# Fitting a minibinder to a bacterial SnoaL-like protein

How do you cover a patch of leucines, prolines and aromatic rings while also accommodating the charged groups around it? That was the problem posed by this site on a bacterial SnoaL-like domain-containing protein. Nonpolar surfaces generally reward a close fit, whereas arginine and aspartate are costly to take out of water without a partner.

Target sequence: MPEQAKAEEARIKALLEGWADAVRRHDLPAILAHHERDMVMFDLPPPLQCRGIEAYEQTWDLLFRYHKPGTAFDFRELAVTAGADVAFAVAIMWCGSDSSSNPIDKDGFLFRLTVGLRKVDGDWRIAHEHHSLPATD

Starting 70-residue minibinder: GKRNELELMILRKRLVQRMKDRIAAGEDMAAVIADFLRRHQALVDESEDPEFKADAYELQREGLEPYYRQ

In silico complex, binder last:
């Protein structure tokens, strides 16, 4: 069981890295791939929640206005825990550029990401994304 | 360290929603609005984006006017 869990964690990590790559390329169909149709997302700005893949798709409009294709959207930390048919990931994301020669692209920010996944017919699918910043006092 | 303009836009949206939630929860409207204006001005001062700064004027004047008329 530990060897199978380790293999599934590697599969999930690859899925999440592919998602981040799709975000870097602004490839919306690829960003949406591997998501449950009725997924729920908690995003950084309001509203309180986004239910369903159509609402999730629309949340990317804000990022696409500020993030340039090819600049950073990277896992700075990523840990995956997988059971037989449910899993979760805990991550720190960097949004922005840390390697651009363009001074405008040097700025970025960290945010927290938690992902919930379900395995359906042998395939992992994202059921939940929680993007967050710590509250400020 | 200056924050990224996307982050500042996210924080603006969060401040607006929190102000609305506090008023809806029955907190003192004048105090809530004053707190919002102070916190929002800090974001405006930090931003280097002229559009972000220009939008602040409209947000603070026209966006809040219904609340002042109570």
């Amino acid at each position: 069981m530990p060897e199978q869990a380790k293999a599934e964690e590697a599969r999930i990590k690859a899925l999440l890295e592919g998602w981040a790559d799709a975000v870097r390329r602004h490839d919306l169909p690829a960003i949406l791939a591997h998501h449950e149709r009725d997924m729920v997302m908690f995003d950084l700005p309001p509203p309180l929640q986004c239910r369903g893949i159509e609402a999730y798709e629309q949340t990317w409009d804000l990022l696409f206005r500020y993030h340039k294709p090819g600049t950073a959207f990277d896992f700075r930390e990523l840990a995956v825990t997988a059971g037989a048919d449910v899993a979760f990931a805990v991550a720190i994301m960097w949004c922005g550029s840390d390697s651009s020669s363009n001074p405008i692209d040097k700025d970025g920010f960290l945010f927290r990401l938690t992902v919930g996944l379900r395995k359906v017919d042998g395939d992992w699918r994202i059921a939940h994304e929680h993007h967050s910043l710590p509250a400020t006092d | 360290g200056k924050r990224n303009e996307l982050e500042l836009m996210i924080l603006r949206k969060r401040l607006v929603q929190r102000m609305k939630d506090r008023i809806a929860a029955g907190e003192d409207m004048a105090a809530v609005i004053a707190d919002f204006l102070r916190r929002h001005q800090a974001l405006v001062d930090e931003s280097e984006d002229p559009e972000f700064k220009a939008d602040a004027y409209e947000l603070q004047r026209e966006g809040l006017e219904p609340y002042y008329r109570q």

All structures and outcomes here came from computational predictions of the interface, and none was checked by experiment.

At the start, the binder relied on its first helix and the loop before it. Binder N4 lay against target G108 and F109, binder E5 and M9 against target Y66, and binder E7 against target F109. Binder L6 spanned target L62, Y66 and F109. Farther along, binder I10 met target L44 and P45, binder K13 met target P45 and L62, and binder Q17 reached target P46.

In each round, a script made substitutions in the binder, always beginning from the best design so far, the current lead, against which the result was judged.

## The first helix and the loop before it

Round 1 changed Q to L at position 17, and the modelled interaction got weaker. The glutamine had rested against target P46, but the leucine variant could not be placed reliably on the target. A polar amide may suit this edge of the site, although there were no trustworthy new contacts to support that idea.

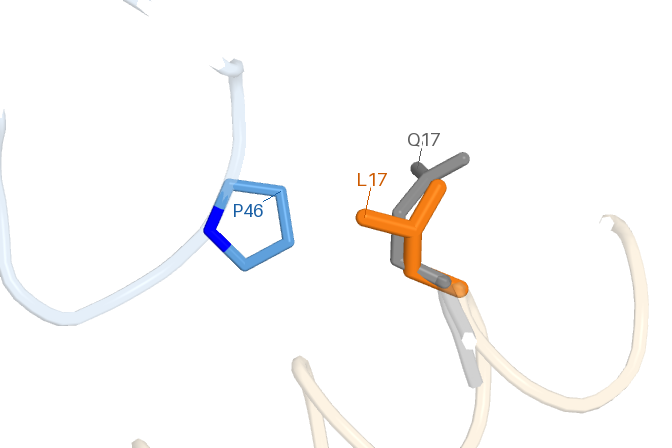
Q to L at binder position 17 beside target P46, with the old side chain in gray, the new one in orange and the target in blue. The close-ups each come from a single predicted structure, whose polar contacts are dashed; a bond that most other predictions lack is treated as absent in the text.

In round 2, E to P at position 5 was predicted to be advantageous, and the variant became the current lead. Proline only grazed target Y66, where glutamate had packed, but neighboring binder L6 gained contact with target L63. Proline often fits the first turn of a helix, and its constrained backbone may have helped seat that leucine.

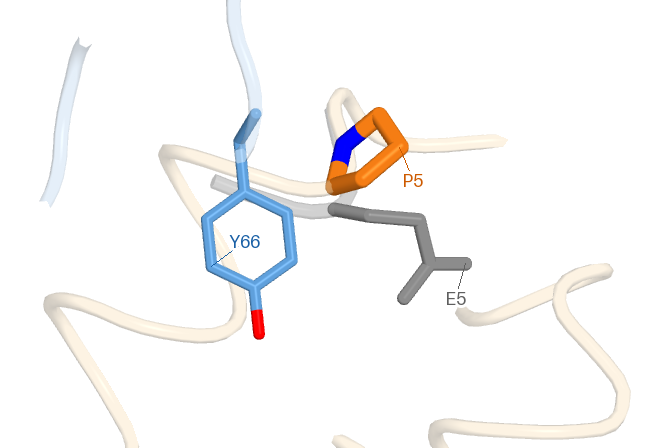
E to P at binder position 5, next to target Y66.

Round 3 tried I to M at position 10 and produced a large predicted loss. Isoleucine had covered target L44 and P45, while methionine left the complex without a dependable arrangement. Both are hydrophobic, so the trouble probably lay in exchanging a compact, branched shape for a longer, flexible one.

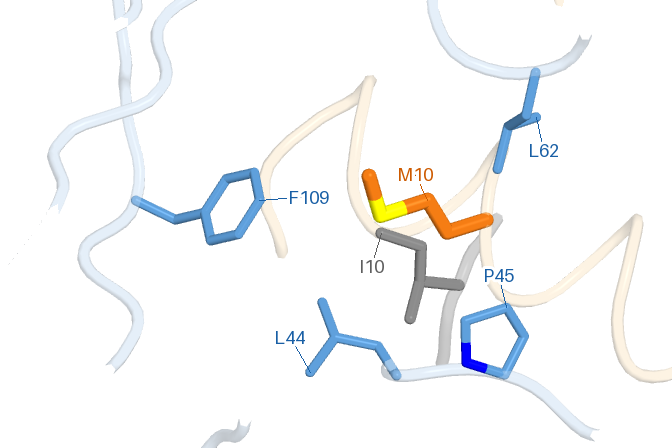
I to M at binder position 10, with target L44, P45, L62 and F109.

Round 4 combined N to S at position 4 with L to K at position 11, and the modelled interface deteriorated. Serine kept target G108 and hydrogen-bonded to target S97, but gave up target F109. Lysine lost the leucine's faint contact with target L133, while binder P5 settled against target Y66. Reduced nonpolar coverage may have outweighed the additions, though neither substitution was tested alone.

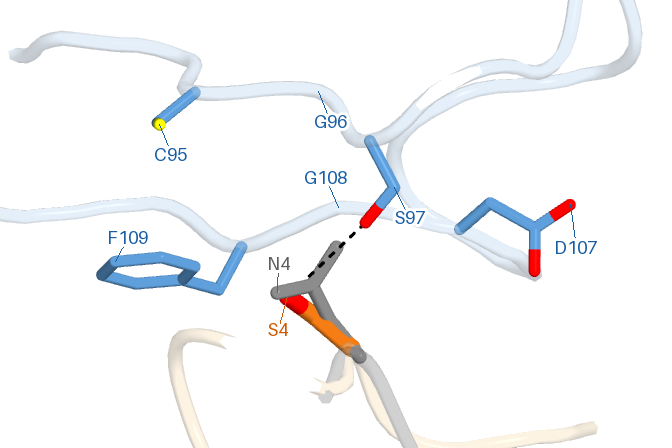
N to S at binder position 4, among target residues including S97, G108 and F109.

I to V at position 10, in round 5, was predicted to be damaging. Valine still met target L44 and P45, and other contacts appeared: binder P5 with target Y66, binder M9 with target L62, and a salt bridge from binder E51 to target R65. These contacts did not explain the loss. Possibly valine, one carbon smaller, filled the space less completely.

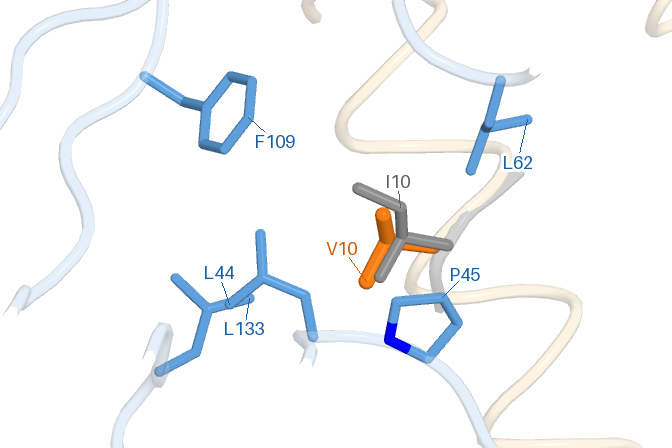
I to V at binder position 10, with target L44, P45, L62, F109 and L133.

## Around target F109

Round 6 introduced L to R at position 6 and E to R at position 7, and the modelled interaction got much weaker. Binder L6 had nestled among target L62, L63, Y66 and F109, with binder E7 also against that phenylalanine. No credible binding geometry emerged for the variant. Burying a charge at position 6 was a plausible cause, but the second arginine could have contributed.

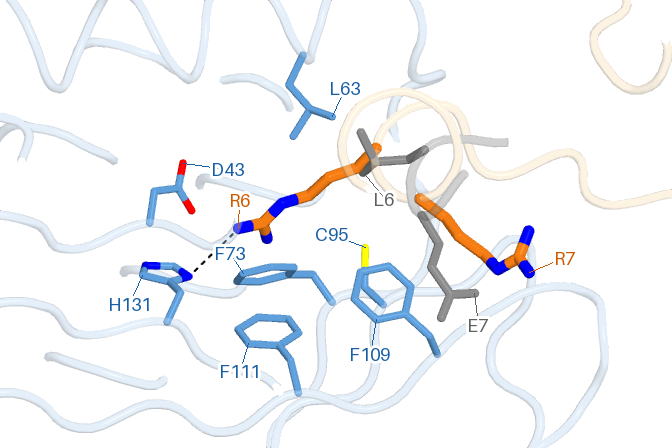
L to R at binder position 6 and E to R at position 7, with target residues including L63, C95 and F109.

With E to L at position 7 and H to M at position 40 in round 7, the modelled interface improved, and both were carried forward. Leucine kept the contact with target F109, presumably offering the ring a better partner than a charged glutamate. Position 40, on the second helix, had no persistent target contact before or after.

Elsewhere, binder R14 gained a hydrogen bond to the backbone of target L44, binder F52 met target Y66, and binder D55 formed a salt bridge with target R65. That suggested a broader adjustment of the fit, for which neither substitution could take sole credit.

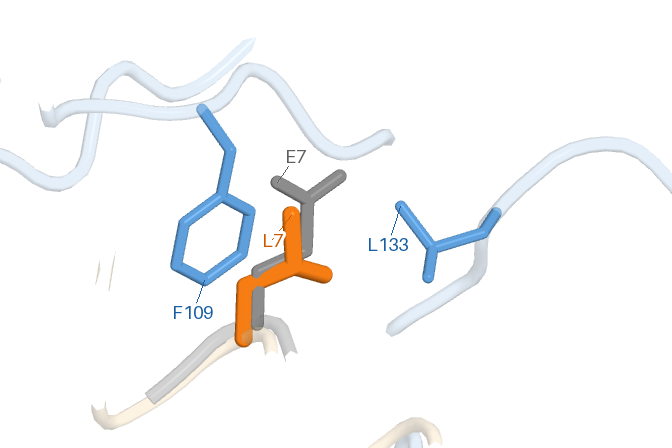
E to L at binder position 7, near target F109 and L133.

Round 8 paired L to F at position 7 with K to A at position 13, for a large predicted loss. Phenylalanine reached target L133 as well as F109. Alanine, however, only brushed target P45 and P46, where lysine had lain against target P45 and L62, and binder F52 left target Y66. Lysine's long hydrocarbon stem may have been valuable packing material, although the bulkier ring at position 7 could also have hurt.

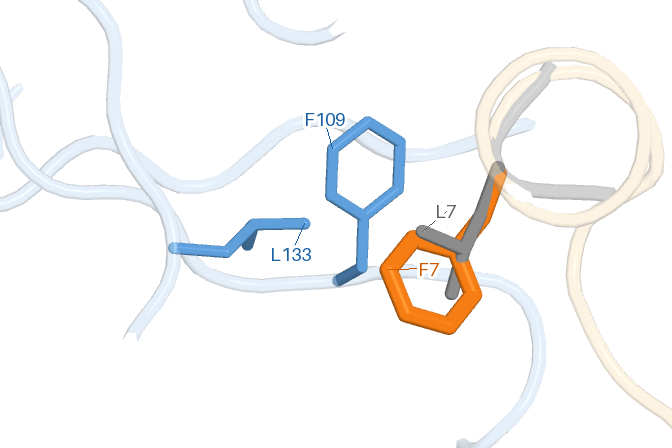
L to F at binder position 7, near target F109 and L133.

In round 9, N to F at position 4 and R to F at position 14 were together predicted to be severely damaging. In the current lead, binder N4 had touched target D107 and F109 and hydrogen-bonded to the D107 backbone. Binder R14 had bonded to the backbone of target L44 and leaned on target L133. The variant's placement was too uncertain to interpret, but phenylalanine side chains cannot supply such hydrogen bonds, which may have mattered.

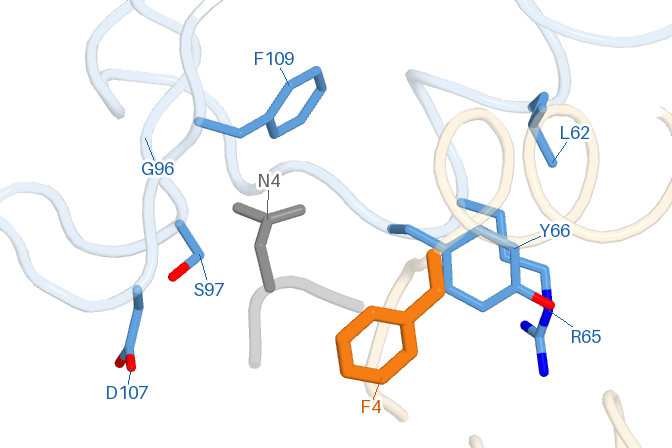
N to F at binder position 4, overlaid on the earlier design's pose, with target residues including S97, D107 and F109.

## Positions away from the contact surface

Round 10 made R to A at position 12 and E to D at position 48, a predicted gain that gave a new current lead. Neither position held a lasting contact with the target in either version. Binder E51 gained packing against target R65, while binder F52 lost it against target Y66. The contacts offered no clear explanation, though an indirect effect on the first helix or the loop containing position 48 was possible.

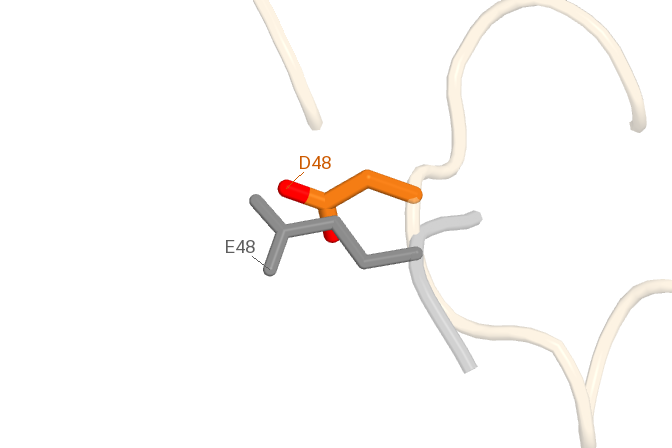
E to D at binder position 48, with no target residue near enough to be drawn.

## The target's helix and proline-containing loop

Round 11 brought L to F at position 6 and K to Y at position 13, and the modelled interaction got weaker. Phenylalanine kept target L62, L63 and F109 but traded Y66 for C95. Tyrosine retained target L62 and lost P45. Either ring may have fitted less well than the side chain it replaced.

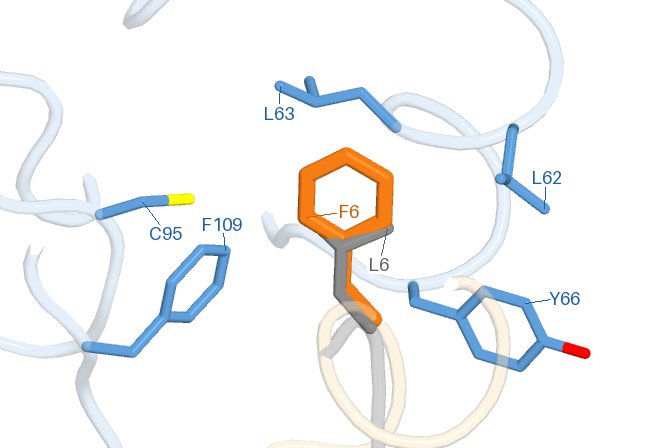
L to F at binder position 6, with target L62, L63, Y66, C95 and F109.

In round 12, R to M at position 14 and R to Y at position 39 gave a predicted loss. Methionine only skimmed target L44, P45 and P46, without arginine's backbone hydrogen bond or its contact with target L133. On the second helix, tyrosine gave up a salt bridge to target D137. Either missing polar link could have contributed.

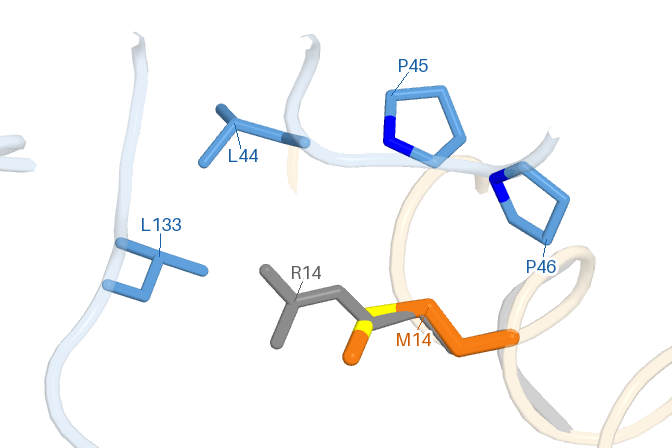
R to M at binder position 14, with target L44, P45, P46 and L133.

After P to I at position 5 and D to E at position 55 in round 13, the modelled interface deteriorated. Isoleucine still met target Y66. Glutamate, on the third helix, preserved the salt bridge to target R65 and a hydrogen bond to target Y66, adding packing against that ring. However, binder M9 left target L62, and binder R14 lost both its partners, suggesting that the binder had shifted.

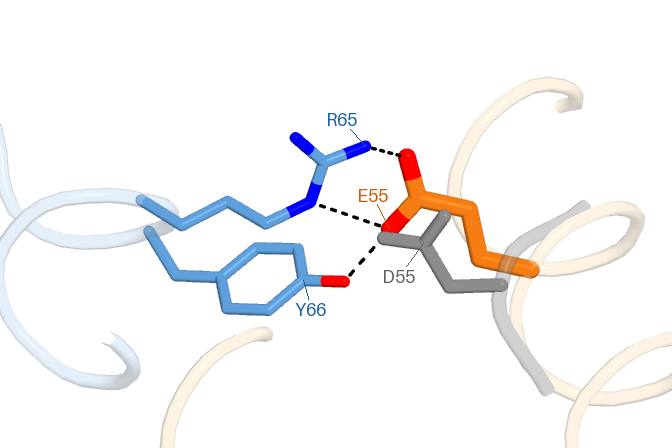
D to E at binder position 55, beside target R65 and Y66.

Round 14 coupled I to L at position 10 with D to E at position 55 and was predicted to be damaging. Leucine added target L62 and F109 to L44 and P45, and glutamate behaved as before. Binder R14 again lost its hydrogen bond and target L133, now simply resting on target L44, while binder E51 lost packing against target R65. The repeated disturbance pointed toward the longer glutamate, though it was never tested alone.

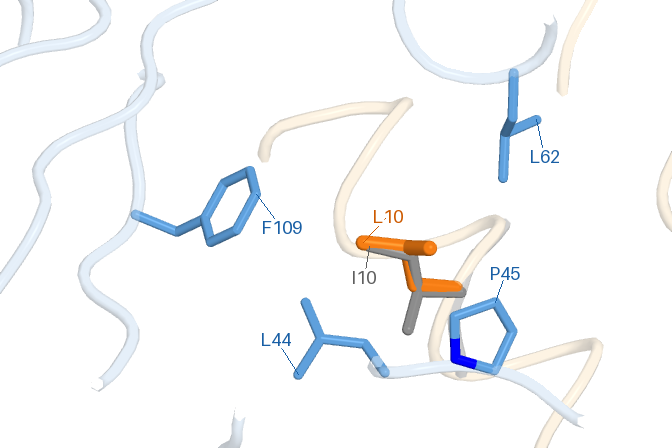
I to L at binder position 10, with target L44, P45, L62 and F109.

K to S at position 13 and D to V at position 55, in round 15, made the modelled interaction much weaker. Serine lost target L62 and hardly reached P45 and P46. Valine only grazed target R65 and Y66, forming neither of aspartate's polar bonds. Binder M9 and E51 also lost packing against target L62 and R65, respectively. Both substitutions plausibly contributed.

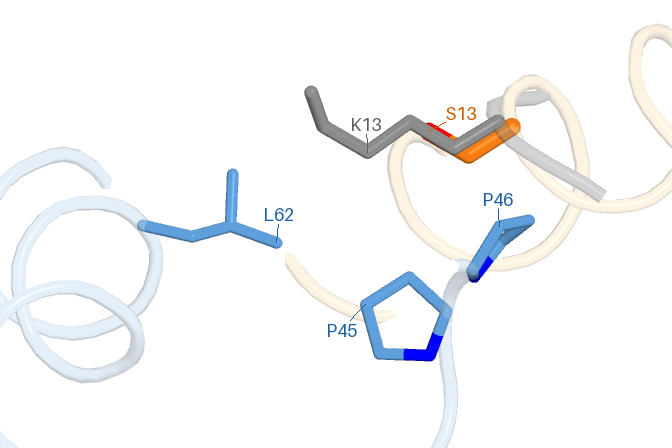
K to S at binder position 13, with target P45, P46 and L62.

Round 16 tested R to Y at position 14 alone, for a predicted loss. The backbone hydrogen bond to target L44 and the contact with target L133 gave way to a faint touch on target P46. Arginine's reach and hydrogen-bond donors probably suited this spot, consistent with the phenylalanine and methionine variants.

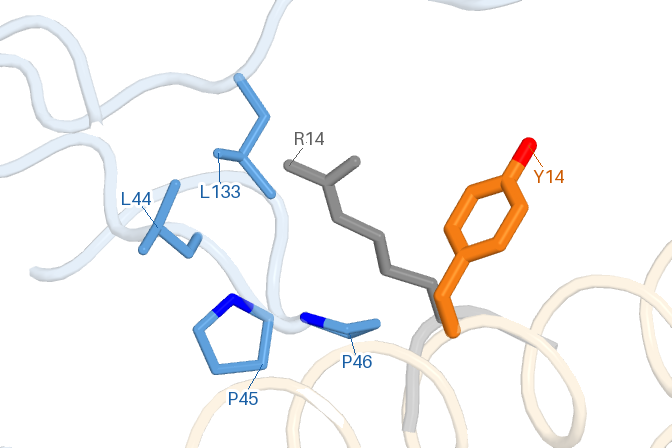
R to Y at binder position 14, with target L44, P45, P46 and L133.

In round 17, D to K at position 55 was predicted to be damaging. Lysine lost the salt bridge to target R65 and the hydrogen bond to target Y66, which it now scarcely reached. Binder R14 lost both contacts, and binder E51 its packing against target R65. Placing a positive charge beside that target arginine was a likely cause.

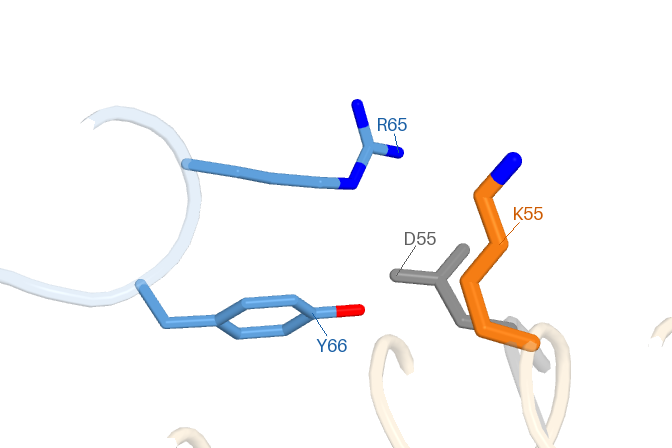
D to K at binder position 55, beside target R65 and Y66.

## The whole interface

The best design came from round 10 and was a large predicted gain over the start. It carried E to P at position 5, E to L at position 7, R to A at position 12, H to M at position 40 and E to D at position 48.

Final sequence: GKRNPLLLMILAKRLVQRMKDRIAAGEDMAAVIADFLRRMQALVDESDDPEFKADAYELQREGLEPYYRQ

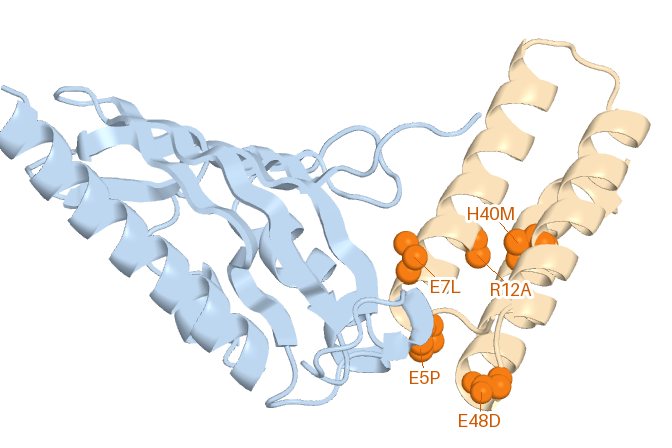
The final complex, with the target in pale blue, the binder in pale orange and side chains that differ from the start as orange spheres.

The predictions favored a closely fitted nonpolar face on the binder's first helix: L6 among target L62, L63, Y66 and F109, L7 against target F109, and M9 across target L62 and Y66, with proline opening the helix. Shape appeared especially important at binder position 10, over target L44 and P45, where isoleucine beat both valine and methionine.

Around that core, they favored a long, slender side chain such as lysine at binder position 13, amides at positions 4 and 17, and arginine at position 14 to reach the backbone of target L44. Binder E51 and D55 supplied acidic partners for target R65, and binder R39 a basic one for target D137.

The predictions argued against a positive charge at binder position 55 and, with less certainty because the substitutions came in pairs, against charging position 6 or shortening position 13. Every variant that introduced an aromatic ring was a predicted loss, and extra local packing did not pay when contacts elsewhere were lost.